# Tuning an antibody against a lettuce glycosyltransferase

The starting design is an antibody Fv set against a glycosyltransferase family 92 protein from Lactuca, possibly just one domain of it. Every structure and binding outcome here comes from a computer model, with nothing measured in an assay.

Target: MWHVRLLNTPFNPKVVYDGHPTLFTIKLYHGGEFTKYPDVRYIDGTVNYVDMVDIDEFSVHELDAIMKGFRYGFPPVIYYHFLVPGGDFHFGLRPLGNDQDVANFSQYASEHKVMKVYTECNVRVSGLSILSM

Starting design: VH: DVQLQESGPSLVKPSQTLSLTCSVTGDIVRARGWSWIRKFPGNRLEYMGYVRKNGRTIYNPSLKSRISITRDTSKNQYYLDLNSVTTEDTATYYCANGTLVYWGQGTLVTVSA VL: DIVLTQSPATLSVTPGNSVSLSCRASQSLLLFLHWYQQKSHESPRLLIKAISTRDSGIPSRFSGSGSGTDFTLSINSVETEDFGMYFCQQSKSTPPTFGGGTKLEIK

Numbering runs sequentially along each chain. Binder residues are marked VH or VL, and the rest are the target's.

VH faces an acidic loop, where VH Arg52 forms a salt bridge with Asp56 and VH Gly33 hydrogen-bonds to Asp56 and Glu57. VL covers the N-terminus and a largely hydrophobic patch around Val16, His20, Leu23 and Met52. Each candidate is compared with the parent, the best design so far.

## 1. VH Gly98Ser and VL Leu30Tyr/Phe32Trp

VH Gly98 grazes Glu57, VL Leu30 skims Val15 and Val16, and VL Phe32 lies on the hydrophobic patch. What happens to predicted binding strength?

It decreases, so the parent stays. The serine hydrogen-bonds to Glu57 and the tryptophan adds Tyr17, but VH Gly33 loses its Glu57 bond and VL Leu31 leaves Phe11. The larger rings may displace their neighbours.

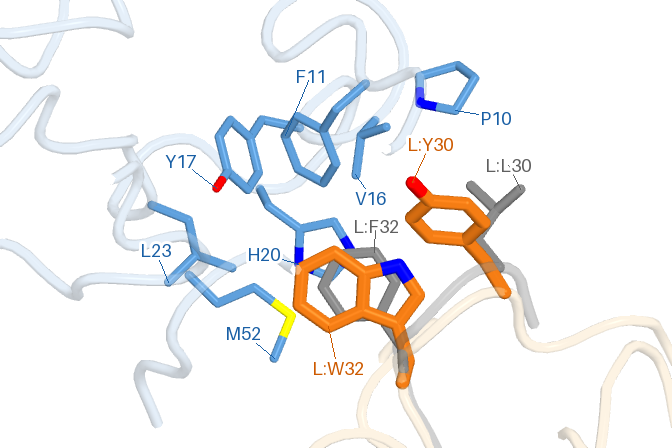
VL Phe32Trp and Leu30Tyr near Phe11, Val16 and Tyr17, with old side chains gray, new ones orange and target residues blue. Dashes in these pictures mark polar contacts in a single prediction; the text follows the consensus of the predictions, so the two can differ.

## 2. VH Asn97Arg and VL Leu30Ser/Leu31Phe

VH Asn97 and VL Leu30 make only glancing contact, while VL Leu31 rests on Phe11. Help, hindrance or neither?

Neither, the model predicts, and the parent stays. The phenylalanine adds Met52, but the arginine makes no salt bridge and VH Gly33 loses its Glu57 bond. Gains and losses may cancel.

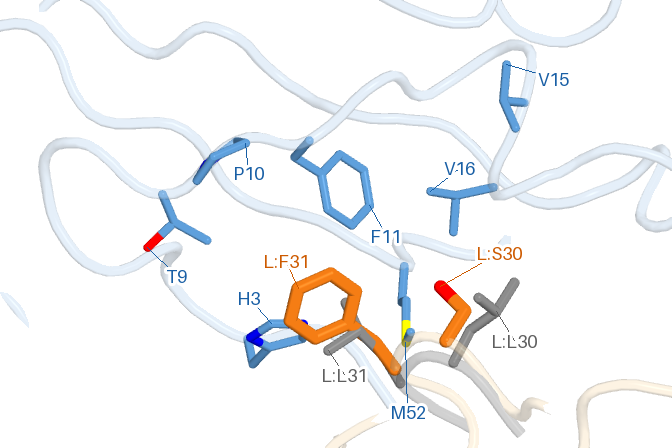
VL Leu31Phe and Leu30Ser near Phe11, Val16 and Met52.

## 3. VH Arg52Leu/Thr99Ser and VL Leu31Ser

VH Arg52 pairs with Asp56, VH Thr99 touches Met1 and Glu57, and VL Leu31 meets Phe11. Would this mature affinity?

No, predicted affinity erodes sharply, and the model cannot place the candidate reliably. Leucine cannot form a salt bridge, a plausible cause, though both serines also give up packing surface.

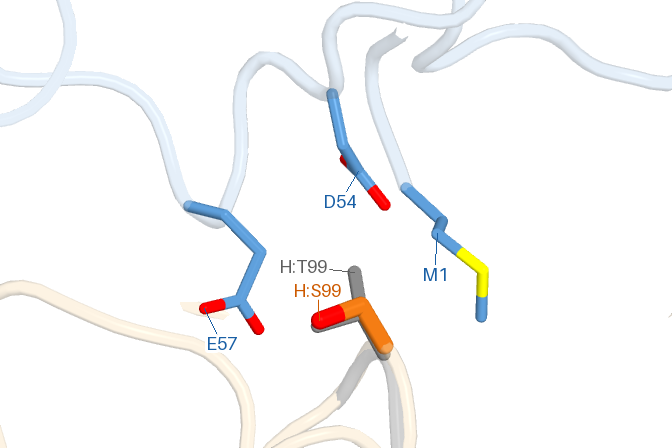
VH Thr99Ser beside Met1, Asp54 and Glu57.

## 4. VH Arg52Lys/Lys53Ile and VL Phe32Met

VH Arg52 and VH Lys53 hold Asp56 and the Ile55 backbone, and VL Phe32 covers the patch. Will this candidate bind worse?

Yes, far worse in the prediction, with no dependable pose. Losing a hydrogen-bonding side chain on VH and a flat ring on VL probably weakens both halves of the interface.

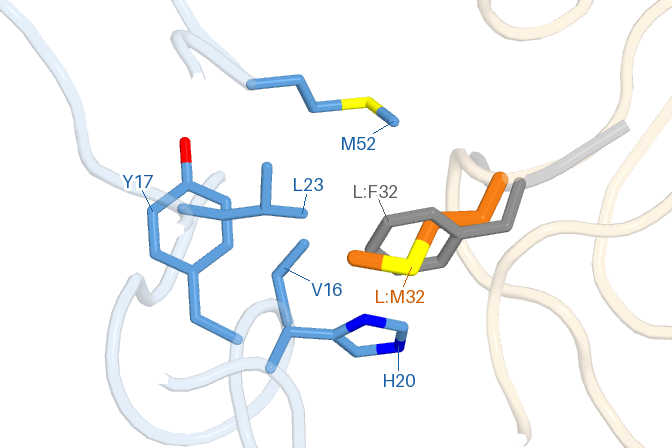
VL Phe32Met among Val16, His20, Leu23 and Met52.

## 5. VH Ile58Thr/Thr99Val and VL Thr53Phe

VH Ile58 has no lasting contact, VH Thr99 meets Met1 and Glu57, and VL Thr53 touches His3. How does computed binding strength respond?

It increases, and this becomes the parent. The valine keeps Glu57, while the phenylalanine spans His3 and Leu6. That added hydrophobic contact is a likely contributor, though the substitutions are not tested separately.

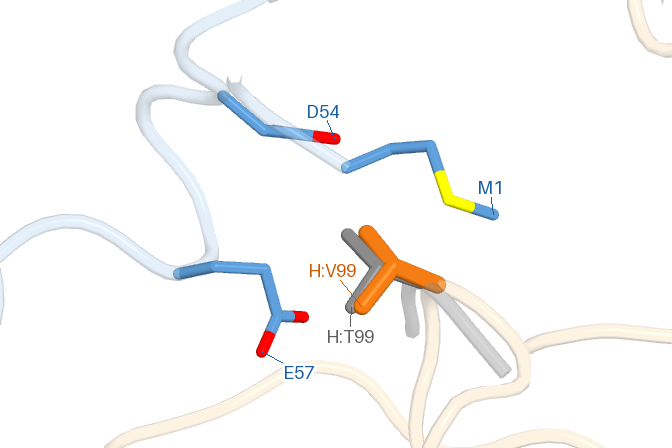
VH Thr99Val beside Met1, Asp54 and Glu57.

## 6. VH Gly33Ser/Asn97Leu and VL Phe53Tyr

VH Gly33 bonds to Glu57 through its backbone, VH Asn97 brushes the same residue, and VL Phe53 covers His3 and Leu6. What is the verdict?

A predicted hindrance, so the parent stays. The serine keeps the backbone bond, and the tyrosine adds Arg5 and a bond to the Leu6 backbone. These contacts do not explain the decline.

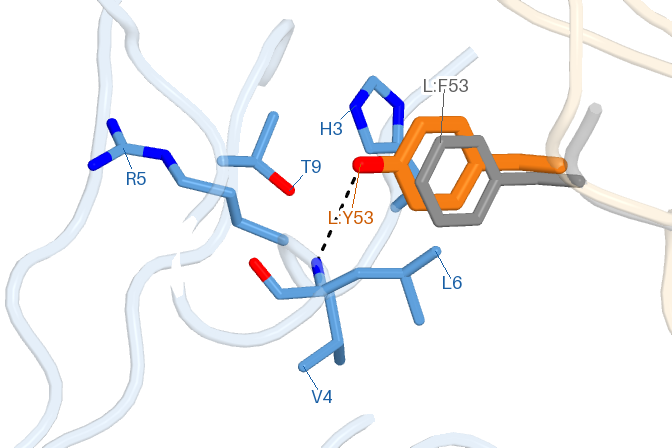
VL Phe53Tyr near His3, Arg5 and Leu6.

## 7. VH Val99Gly and VL Phe32Tyr/Phe53Leu

VH Val99 leans on Glu57, VL Phe32 on the patch, and VL Phe53 on His3 and Leu6. Is this an affinity-maturing change?

No, modelled affinity falls. The tyrosine bonds to the Val16 backbone, but the glycine hardly reaches the target and the leucine misses Leu6. Lost packing probably outweighs the new bond.

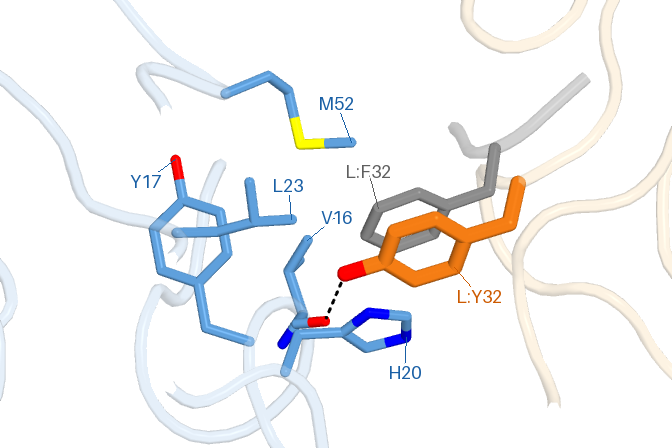
VL Phe32Tyr among Val16, His20, Leu23 and Met52.

## 8. VH Gly33Ser and VL Leu30Phe/Leu31Pro

VH Gly33 has its backbone bond to Glu57, VL Leu30 skims Val15 and Val16, and VL Leu31 now rests on Val16 and Met52. Does binding get worse?

No, it is predicted to improve, giving a new parent. The serine adds a side-chain bond to Glu57, the phenylalanine reaches Phe11, and the proline keeps Val16, perhaps stiffening CDR-L1. The same serine featured in losing candidate 6, so its surroundings seem to matter.

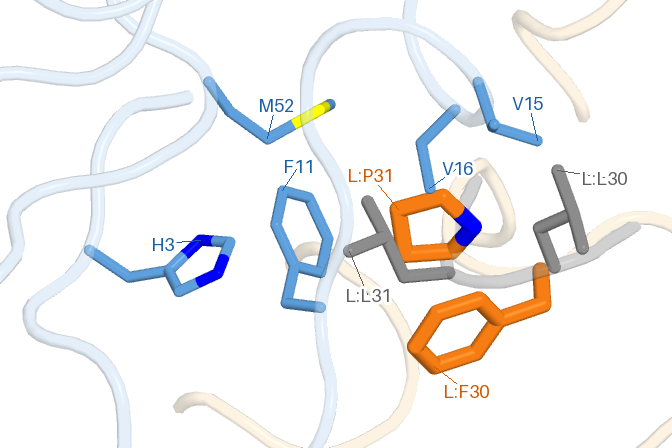
VL Leu31Pro and Leu30Phe near Phe11, Val16 and Met52.

## 9. VH Ala31Tyr/Ser33Lys/Arg52Lys

VH Ala31 grazes Asp56, VH Ser33 bonds to Glu57, and VH Arg52 pairs with Asp56. What is the effect on predicted binding strength?

It decreases. The tyrosine reaches Asp99 and VH Lys33 pairs with Asp54, but the side-chain bond to Glu57 and the Asp56 salt bridge disappear. Lysine keeps arginine's charge yet apparently lacks the reach or geometry needed here.

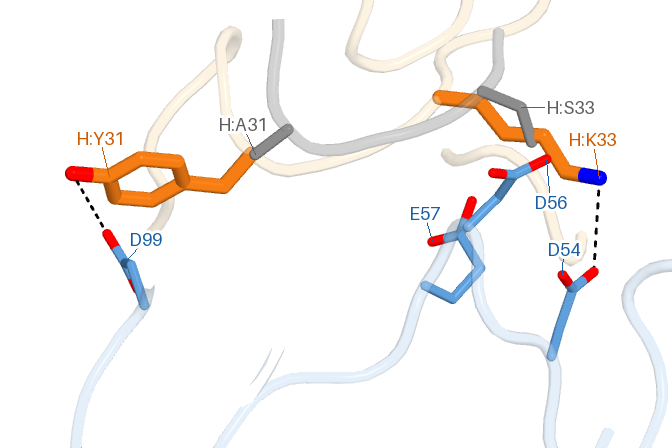
VH Ser33Lys and Ala31Tyr near Asp54, Asp56, Glu57 and Asp99.

## 10. VL Phe30Gly/Pro31Glu/Phe32Leu

These CDR-L1 positions cover Phe11, Val16 and the rest of the patch. Do the substitutions help, hinder or neither?

They are a large predicted hindrance, leaving no trustworthy pose. Removing the rings and putting a charge beside hydrophobic residues probably undoes the fit.

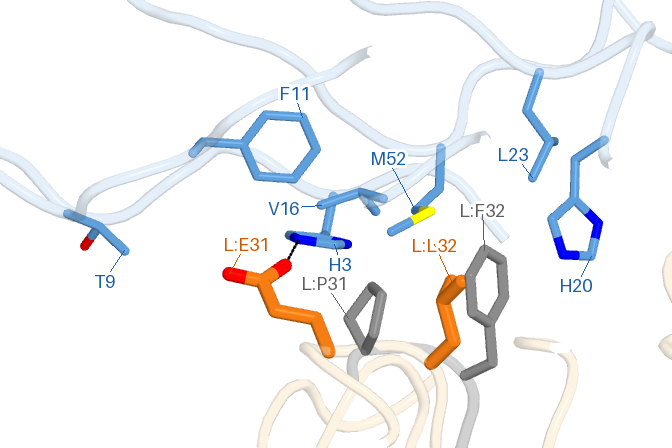
VL Phe32Leu and Pro31Glu near Phe11, Val16, Leu23 and Met52.

## 11. VH Gly98Arg/Val99Pro and VL Phe53Trp

VH Gly98 brushes Glu57, VH Val99 presses against it, and VL Phe53 spans His3 and Leu6. Does affinity mature?

No, it erodes in the model. The arginine pairs with Asp54 and Asp56, and the tryptophan adds Val4, but VH Ser33 switches its side-chain bond from Glu57 to Asp56. That switch, or strain in CDR-H3, may offset the gains.

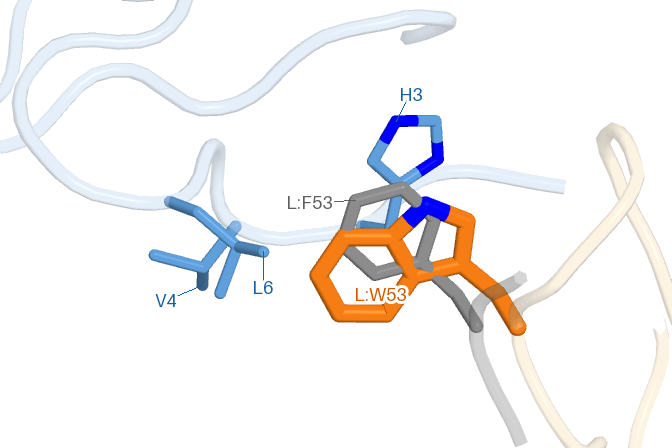
VL Phe53Trp near His3, Val4 and Leu6.

## 12. VH Ser33Thr and VL Phe53Met/Ser91Leu

VH Ser33 bonds to Glu57, VL Phe53 covers His3 and Leu6, and VL Ser91 just reaches His20. Is this a worse binder?

Yes, much worse by prediction. The threonine's side chain bonds to Asp56 instead of Glu57, the methionine keeps both partners, and the leucine's backbone bonds to His20. Such modest shifts hardly explain so large a drop.

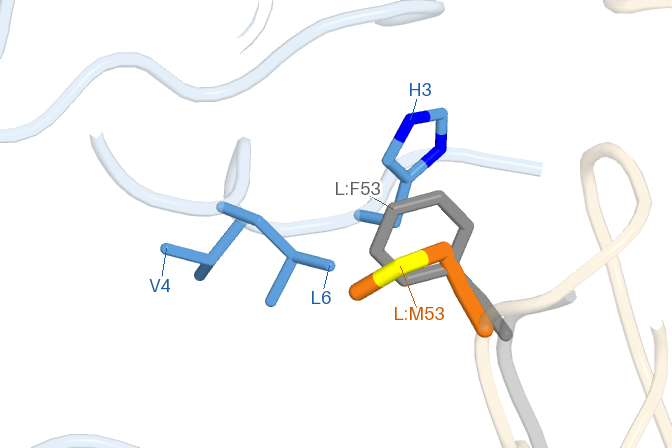
VL Phe53Met near His3, Val4 and Leu6.

## 13. VH Arg52Tyr and VL His34Asp/Phe53Gln

VH Arg52 holds Asp56, VL His34 touches Met1, and VL Phe53 meets His3 and Leu6. Where does computed binding strength go?

Steeply down. The tyrosine settles on Thr22 with no salt bridge, the aspartate leaves Met1, and the glutamine misses Leu6. Losing the charge pair along with hydrophobic contact is the likely cost.

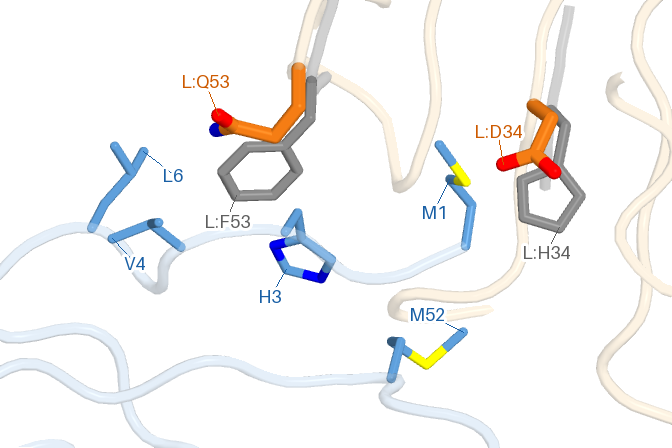
VL Phe53Gln and His34Asp near Met1, His3 and Leu6.

## 14. VH Val99Ile and VL Phe32Tyr/Phe53Ser

VH Val99 sits against Glu57, VL Phe32 on the patch, and VL Phe53 over His3 and Leu6. A help, a hindrance or neither?

A hindrance, the model says. The isoleucine adds Met1 and the tyrosine again bonds to the Val16 backbone, but the serine falls short of Leu6. As in candidate 7, the new bond does not appear to compensate.

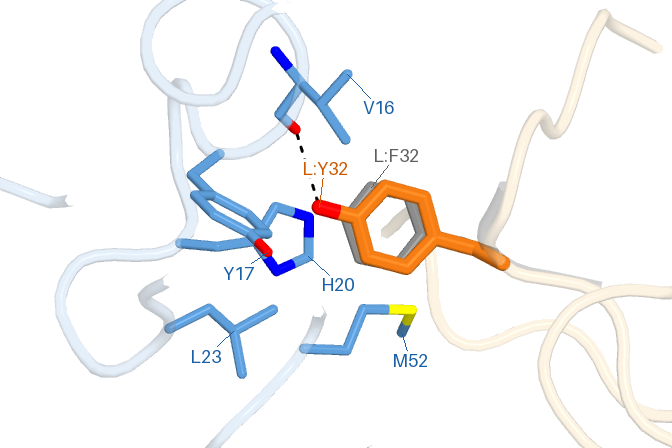
VL Phe32Tyr among Val16, His20, Leu23 and Met52.

## 15. VH Ser33Asp/Gly98Leu and VL Phe30Ile

VH Ser33 bonds to Glu57, VH Gly98 lies just beside it, and VL Phe30 rests on Phe11. Would these count as affinity-maturing?

No, predicted affinity drops heavily and the pose becomes uncertain. The acidic loop probably repels the aspartate, and the leucine may add crowding.

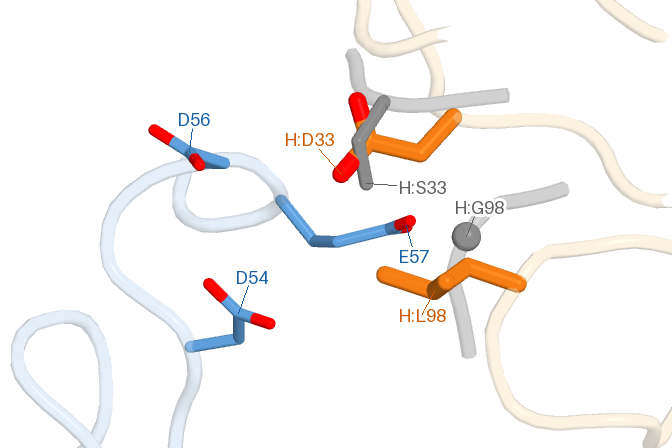
VH Ser33Asp and Gly98Leu near Asp54, Asp56 and Glu57.

## 16. VH Ile28Ser/Val99Thr and VL Pro31Ile

VH Ile28 makes no stable contact, VH Val99 touches Glu57, and VL Pro31 touches Val16. Will this candidate bind worse?

No, about equally in the model, so the parent stays. The threonine and isoleucine broaden their contacts, and VH Arg32 gains a salt bridge to Glu57. However, VL Phe30 leaves Phe11, which may cancel the benefit.

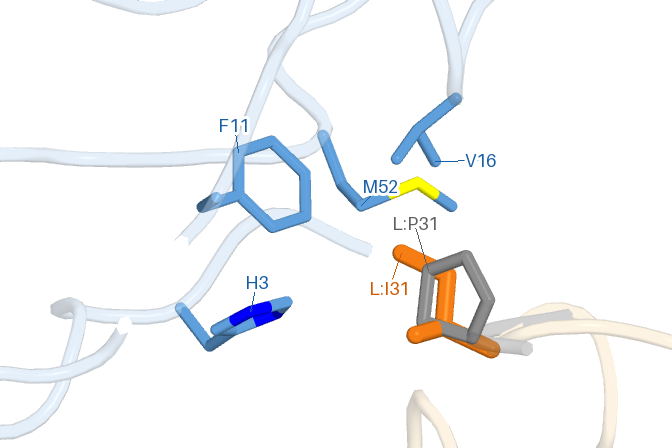
VL Pro31Ile near Phe11, Val16 and Met52.

## 17. VH Ile28Ser/Thr57Ala and VL Leu33Phe

None of the old residues touches the target consistently. How is predicted binding strength affected?

It increases, and this becomes the parent. The new side chains also stay off the target, yet VH Arg32 pairs with Glu57, VH Ser33 bonds to the Asp56 backbone, and VH Lys53 to the Phe58 backbone. Candidate 16 shows the same gains, hinting that the shared VH Ile28Ser reshapes CDR-H1, though it is never tested alone.

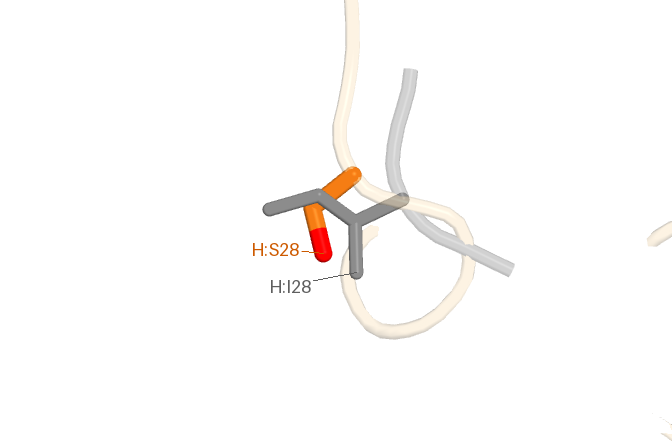
VH Ile28Ser, with no target residue close enough to be drawn.

## What this target wants

Candidate 17 is the best overall, with a confidently modelled interface and far better predicted binding than the start. It carries VH Ile28Ser/Gly33Ser/Thr57Ala/Ile58Thr/Thr99Val and VL Leu30Phe/Leu31Pro/Leu33Phe/Thr53Phe.

Final design: VH: DVQLQESGPSLVKPSQTLSLTCSVTGDSVRARSWSWIRKFPGNRLEYMGYVRKNGRATYNPSLKSRISITRDTSKNQYYLDLNSVTTEDTATYYCANGVLVYWGQGTLVTVSA VL: DIVLTQSPATLSVTPGNSVSLSCRASQSLFPFFHWYQQKSHESPRLLIKAISFRDSGIPSRFSGSGSGTDFTLSINSVETEDFGMYFCQQSKSTPPTFGGGTKLEIK

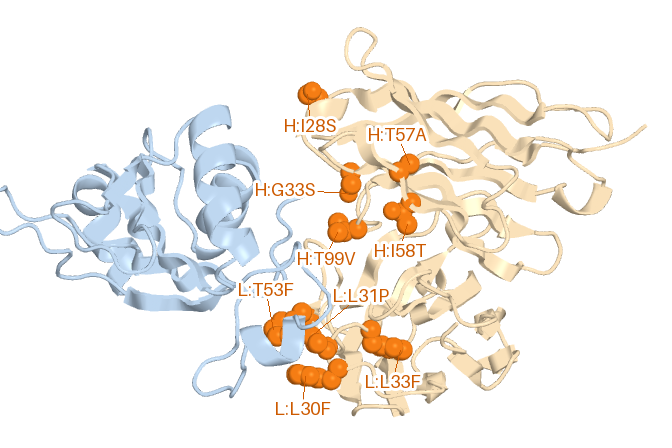
The final complex, with the target pale blue, the binder pale orange and the side chains that differ from the start as orange spheres.

On the acidic side, the predictions favor positive charges and hydrogen-bond donors in particular places. VH Arg52 pairs with Asp56, VH Arg32 with Glu57 and Glu62, and VH Lys53 bonds to the target backbone. A small serine at VH 33 and a compact valine at VH 99 suit Glu57.

On the hydrophobic side, they favor phenylalanine at VL 30 for Phe11, at VL 32 for the patch around Val16, and at VL 53 for His3 and Leu6. VL Pro31 covers Val16, while VL His34, Leu46 and Lys49 surround Met1.

Every candidate that replaces VH Arg52, VL Phe32 or VL Phe53 fares worse, although always with other substitutions alongside. The predictions also argue against acidic side chains facing either surface, and against chasing extra contacts at the expense of existing ones.